# Mutating a minibinder against a periwinkle C-type lectin

The target is a C-type lectin domain-containing protein from the snail Littorina saxatilis, possibly just one domain of it. The site consists largely of loops rich in acidic and aromatic residues.

Target sequence: MRALVKLVCVLPLMFITAPKGQLSSGSDVTKCPPHLNRGGNLIAFHNTCYDVVTYDPLTWEDARVRCQTNGGRLVEIAGITTLSFLTGYLSTLDNVGTGVWIGLDDKDQEGLWRWDSGPPLKSSHWGPEQPGGFTGWLDDCALMKLDGFWYDYQCDVFYQHFSYICQYDMLK

Starting binder, 84 residues: MPKKRPNFSPQSQANIKELKRLLRQANRLVFAGRAEDKERLREIAASIERLAEADPVVKELLRADKAEFPGVPTFREVADTLGQ

Predicted starting complex, target first:
């Protein structure tokens, strides 16, 4: 009787799929807005949905408008845990290209970077010698490369089309 | 540490704002790709060139951008093939 109870407890645990602890917040997109494509790169982390768009590279300006039209905004990376989650996911893809636009710009005042939602930048992950010195006067928008570091690029030029990440609030 | 940006004169800052405005307009016409925009794109290209001739800061910004993205056609070259 005790051996059967142990085997029964072990057998249900042995047949349960992957542990939920690492994946429950990162893979549960059921609360994401229903119009978003579940067949692509839609992922979830800490009550936020992220759509990693690699199939339709855009300028920063067009990517920002696309995210807004879909009911979201370009991704805001407020801290190391969100940064690590997104860069970890990007590392599993082979079609990102140069990097992904993030919702960070200094268009209103040169050198004062702000998230698209309004707050000024508090913690950053700029790459070496970034943001640029002299050319930073033109490069007002931030691209996150696959190493997780940020680089400034021009916001609206025809030869700077990159992947991007939109974020969306989860449905209640 | 991020590189410190040069502190340009108020005149050069105004010229950079105008440069950005012109670049945005030109890039939107290139993206649209319409043949009827050829002369408009040529006019904007001429305005950018005049601004660069008037302000060495603008000229150097355009040179540095082109050095980073070699092989990108100029707006004049794009205008010649617009709508083809």
């Amino acid at each position: 009787m005790r051996a059967l109870v142990k085997l029964v407890c072990v057998l249900p645990l042995m047949f349960i799929t992957a542990p939920k602890g690492q994946l429950s917040s990162g893979s549960d997109v059921t609360k994401c807005p229903p119009h978003l494509n579940r067949g692509g790169n839609l992922i979830a982390f800490h009550n936020t949905c992220y759509d990693v768009v690699t199939y339709d590279p855009l300028t920063w300006e067009d990517a920002r408008v696309r995210c807004q039209t879909n009911g979201g905004r370009l991704v805001e990376i407020a801290g190391i845990t969100t940064l690590s989650f997104l860069t970890g996911y990007l590392s599993t893809l082979d079609n990102v290209g140069t990097g992904v636009w993030i919702g960070l710009d200094d268009k209103d005042q040169e050198g004062l970077w702000r998230w698209d939602s309004g707050p000024p930048l508090k913690s950053s992950h700029w790459g070496p010698e970034q943001p640029g010195g002299f050319t930073g006067w033109l490069d007002d928008c931030a691209l996150m490369k696959l190493d997780g570091f940020w680089y400034d690029y021009q916001c609206d030029v025809f030869y700077q089309h990159f992947s991007y990440i939109c974020q969306y609030d989860m449905l209640k | 540490m991020p590189k410190k940006r040069p502190n340009f004169s108020p005149q050069s800052q105004a010229n950079i704002k105008e440069l950005k405005r012109l670049l945005r307009q030109a890039n939107r016409l290139v993206f649209a790709g319409r043949a009827e925009d050829k002369e408009r794109l040529r006019e904007i290209a001429a305005s950018i060139e005049r601004l660069a001739e008037a302000d060495p800061v603008v000229k150097e910004l355009l040179r540095a951008d082109k050095a980073e993205f070699p092989g990108v056609p100029t707006f004049r070259e794009v205008a010649d093939t617009l709508g083809q």

All structures and binding effects here are computed, not measured. Each round mutates the parent sequence, meaning the best binder so far.

## Round 1: Q13A, I16M, K20R

Problem: Binder Gln13 and Ile16 rest on target Trp137, while Lys20 forms salt bridges with target Glu110 and Asp140. Is Q13A/I16M/K20R a gain, a loss or neutral?

Solution: A predicted loss, so the parent sequence stays. No reliable pose emerges to explain it or implicate any one mutation.

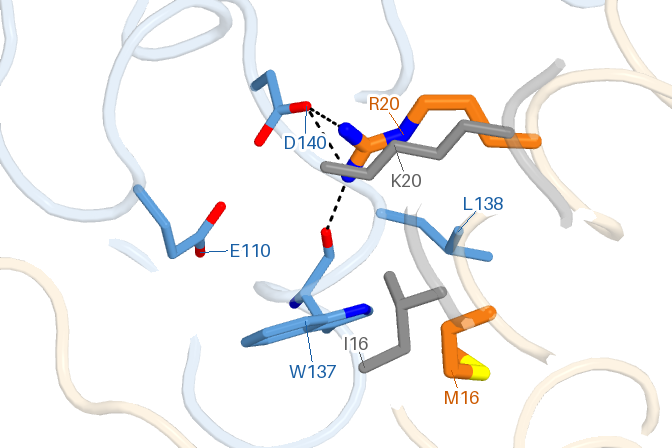
K20R and I16M (old side chains gray, new orange) near target Glu110, Trp137 and Asp140 (blue). The close-ups each come from a single predicted structure, whose polar contacts are dashed; the text counts only contacts that most of the models share.

## Round 2: K3F, F31Y

Problem: Binder Lys3 grazes the target's Pro131 loop, and Phe31 leans on target His161. How does K3F/F31Y compare with the parent sequence?

Solution: It probably matches it and is not kept. Phe3 meets target Pro131 and Tyr31 retains His161, but some packing elsewhere disappears.

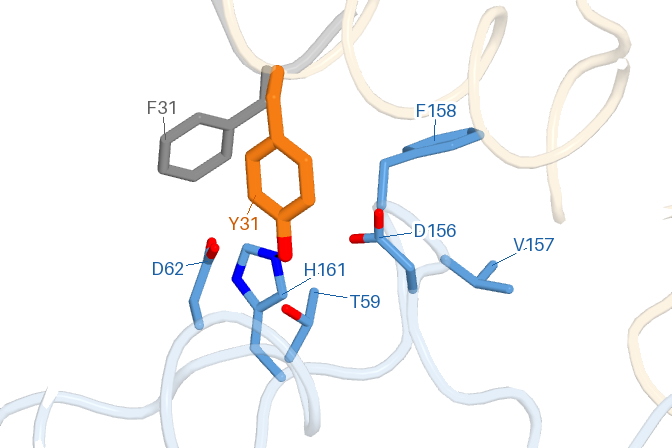
F31Y near target Phe158 and His161.

## Round 3: N27F, R28H

Problem: Binder Asn27 hydrogen-bonds to the target backbone at Asp156 and Phe158, and Arg28 pairs with target Asp62 and Asp156. Should N27F/R28H enhance or reduce affinity?

Solution: It is expected to reduce it sharply and is dropped. The pose is uncertain. Phenylalanine's side chain cannot hydrogen-bond and histidine is mostly uncharged, so either could be responsible.

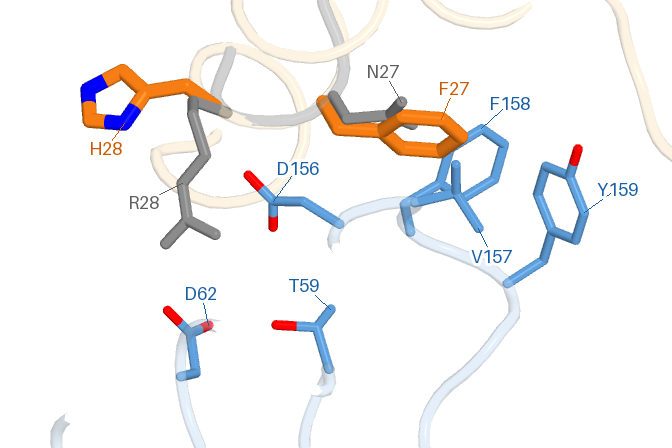
N27F and R28H laid onto the earlier pose, near target Asp62, Asp156 and Phe158.

## Round 4: N27S

Problem: Binder Asn27 also lies against target Asp156 and Val157. Is N27S a gain, a loss or neutral?

Solution: A predicted gain, carried forward. Ser27 keeps the hydrogen bond to the target's Phe158 backbone and nestles against Val157 and Phe158. A smaller polar group may fit this close approach better.

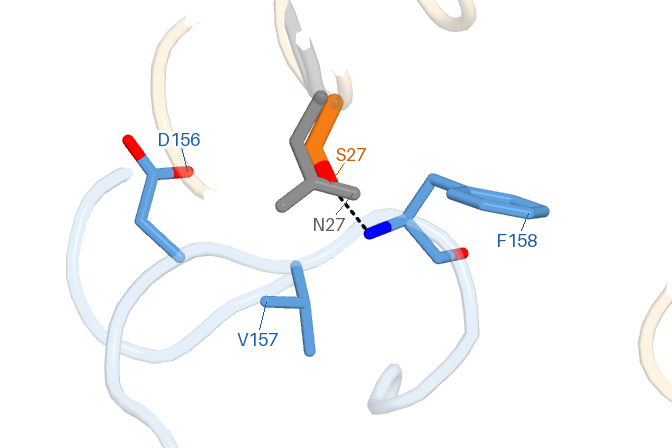
N27S beside target Asp156, Val157 and Phe158.

## Round 5: E68R

Problem: Binder Glu68, on helix 3, only brushes target Tyr153. How does E68R compare with the parent sequence?

Solution: It probably outperforms it and is adopted. Arg68 contacts target Thr135 and forms a salt bridge with Asp139. Removing a negative charge near that aspartate may matter as much as the new bridge.

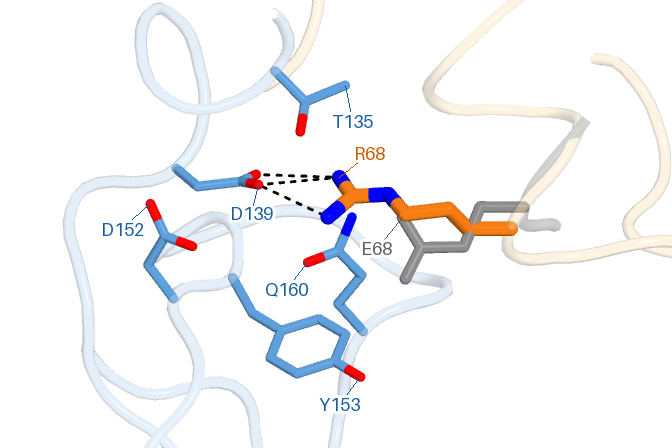
E68R near target Thr135, Asp139 and Tyr153.

## Round 6: L61I

Problem: Binder Leu61, on helix 3, sits against target Phe134 and Leu138. Should L61I enhance or reduce affinity?

Solution: Neither is expected, so leucine stays. Ile61 touches the same residues, suggesting this hydrophobic patch accepts either shape.

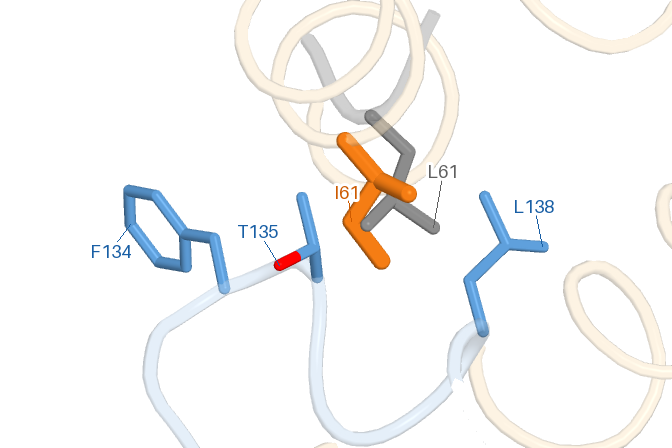
L61I beside target Phe134 and Leu138.

## Round 7: S27F

Problem: Binder Ser27, on helix 1, touches target Val157 and hydrogen-bonds to the Phe158 backbone. Is S27F a gain, a loss or neutral?

Solution: A large predicted loss, so serine stays. The binder cannot be placed reliably. The ring likely crowds the target backbone while forfeiting the hydrogen bond, which also fits round 3.

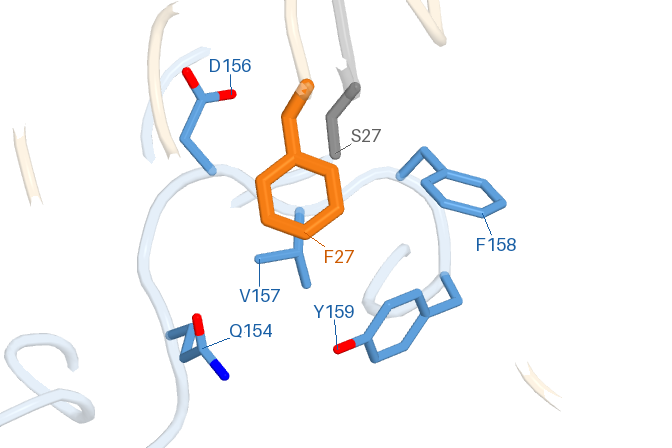
S27F near target Asp156, Val157 and Phe158.

## Round 8: D65I

Problem: Binder Asp65, on helix 3, hydrogen-bonds to target Gln154, Tyr159 and Gln160 but lies near the like-charged Asp139. How does D65I compare with the parent sequence?

Solution: It probably underperforms and is discarded. Ile65 still contacts target Leu138 and Tyr159, but the lost hydrogen bonds apparently outweigh any relief from repulsion.

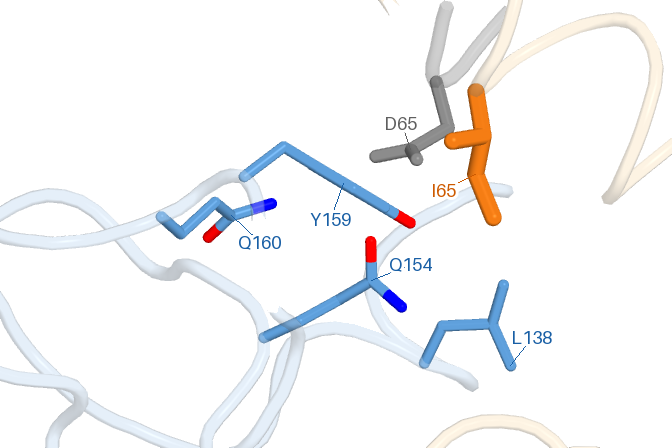
D65I among target Leu138, Gln154, Tyr159 and Gln160.

## Round 9: L23K, A64G, R68A

Problem: Binder Leu23 skims target Gln154 and Val157, Ala64 touches target Phe134, and Arg68 pairs with target Asp139. Should L23K/A64G/R68A enhance or reduce affinity?

Solution: Neither is expected, and the set is not kept. Lys23 hydrogen-bonds to target Gln154 and Tyr159, while Gly64 and Ala68 make no lasting contact. Gains and losses may cancel.

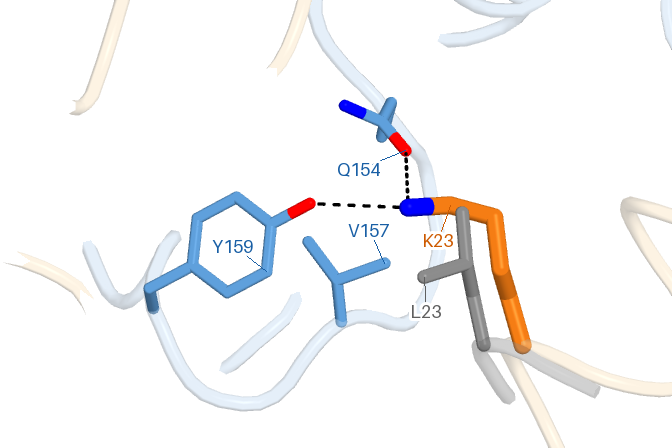
L23K near target Gln154, Val157 and Tyr159.

## Round 10: L23K, F75Y

Problem: Binder Leu23, on helix 1, hardly reaches the target, and Phe75, on helix 4, rests on target Phe158. Is L23K/F75Y a gain, a loss or neutral?

Solution: A predicted gain, and both join the parent sequence. Lys23 again bonds to target Gln154 and Tyr159, and Tyr75 stays on Phe158. Lysine's long reach and polar tip plausibly help, though neither mutation is tested alone.

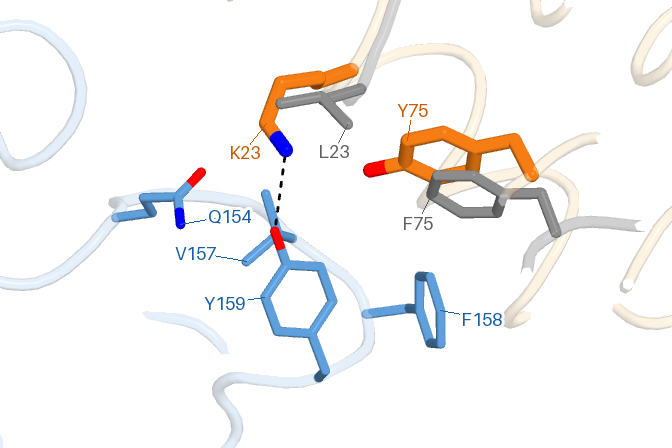
L23K and F75Y near target Gln154, Phe158 and Tyr159.

## Round 11: F8L

Problem: Phe8, in the binder's opening loop, contacts target Phe134 and Trp137. How does F8L compare with the parent sequence?

Solution: It probably matches it and is set aside. Leu8 holds only Trp137, but binder Val57 now meets Phe134, perhaps compensating.

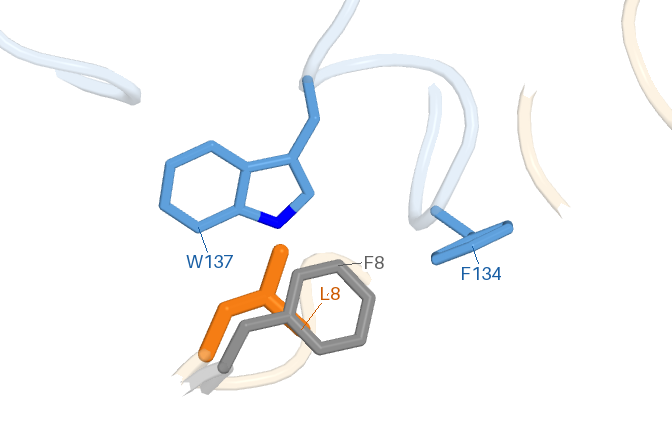
F8L beside target Phe134 and Trp137.

## Round 12: R5K

Problem: Binder Arg5, in the same loop, forms salt bridges with target Asp106, Glu110 and Asp152. Should R5K enhance or reduce affinity?

Solution: Neither is expected, so the parent sequence stands. Lys5 loses target Asp152 but keeps Asp106, Glu110 and a bond to the Gly136 backbone. Either positive side chain seems sufficient.

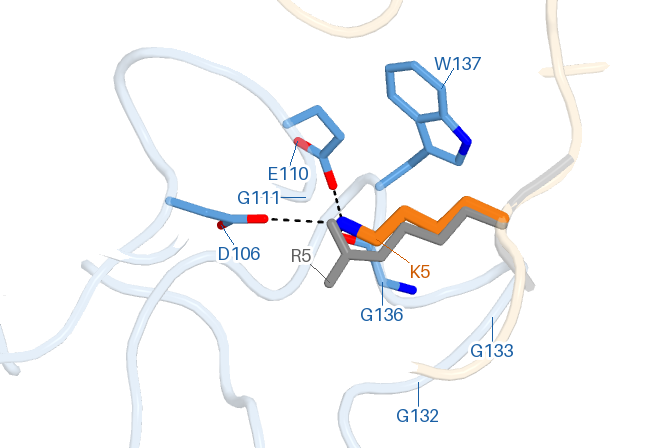
R5K near target Asp106, Glu110 and Gly136.

## Round 13: F31T, R68T, V72Y

Problem: Binder Phe31 touches target His161, Arg68 engages target Thr135 and Asp139, and Val72 lies on target Phe158 and Tyr159. Is F31T/R68T/V72Y a gain, a loss or neutral?

Solution: It is predicted neutral and is not kept. Both threonines largely lose touch with the target, while Tyr72 keeps valine's partners. Either the lost contacts matter little or the larger ring offsets them.

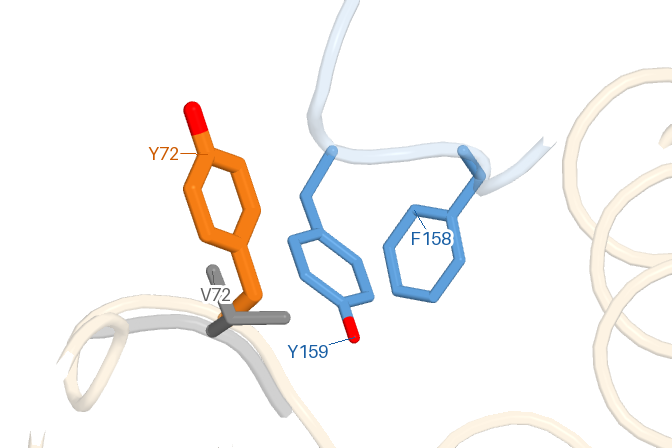
V72Y beside target Phe158 and Tyr159.

## Round 14: K3G

Problem: Binder Lys3 now forms a salt bridge with target Glu129 and touches Gly133. How does K3G compare with the parent sequence?

Solution: It probably matches it, so lysine stays. The Gly3 backbone hydrogen-bonds to the target backbone at Glu129 and Pro131, possibly making up for the bridge.

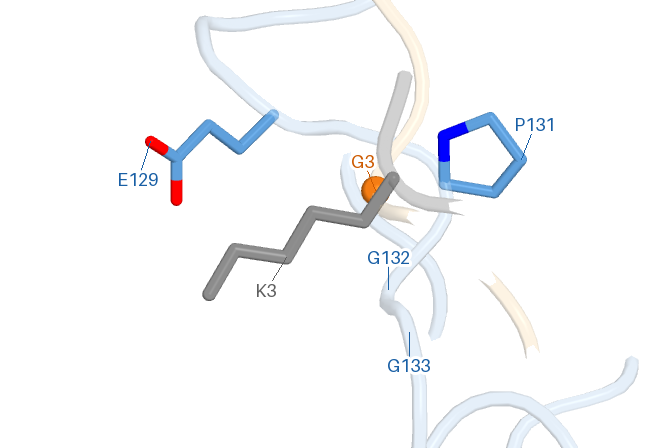
K3G near target Glu129 and Pro131.

## Round 15: R5K, F8L, F69Y

Problem: Binder Arg5 engages the target's acidic cluster, Phe8 contacts target Phe134 and Trp137, and loop residue Phe69 leans on target Tyr159. Should R5K/F8L/F69Y enhance or reduce affinity?

Solution: It is expected to enhance it, and all three are kept. Lys5 and Leu8 behave much as before, while Tyr69 retains target Tyr159 and adds a hydrogen bond to Gln160. Since R5K and F8L are each neutral alone, the new hydroxyl may contribute, but so may the combination.

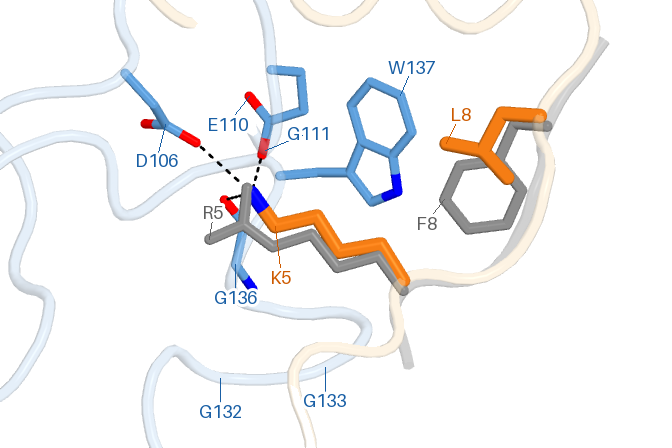
R5K and F8L near target Asp106, Glu110 and Trp137.

## The resulting design

The best design carries R5K, F8L, L23K, N27S, E68R, F69Y and F75Y. It is predicted to bind far better than the start, with a confidently modelled interface.

Final sequence: MPKKKPNLSPQSQANIKELKRLKRQASRLVFAGRAEDKERLREIAASIERLAEADPVVKELLRADKARYPGVPTYREVADTLGQ

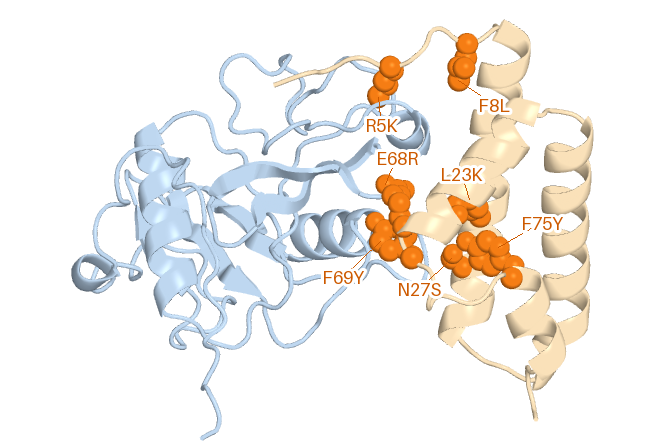
The final complex, with the target pale blue, the binder pale orange and mutated side chains as orange spheres.

## What this target wants

The predictions favor positive charge facing the target's acids: binder position 5 at Asp106 and Glu110, Lys20 at Glu110 and Asp140, and Arg24 and Arg28 at Asp156. At position 68, arginine is favored over glutamate, though its salt bridge may be dispensable.

They also favor hydrophobic cover, from binder positions 8, 16 and 61 around target Phe134, Trp137 and Leu138, and from positions 30, 69, 72, 73 and 75 around target Phe158 and Tyr159. Conservative swaps at 8 and 61 are tolerated, and positions 3 and 31 appear permissive.

Hydrogen-bonding side chains at binder positions 23, 65 and 69 appear to suit target Gln154, Tyr159 and Gln160, and position 27 does best small and polar. The predictions argue against a bulky ring at 27, a hydrophobic replacement for Asp65, and the combined Q13A/I16M/K20R change.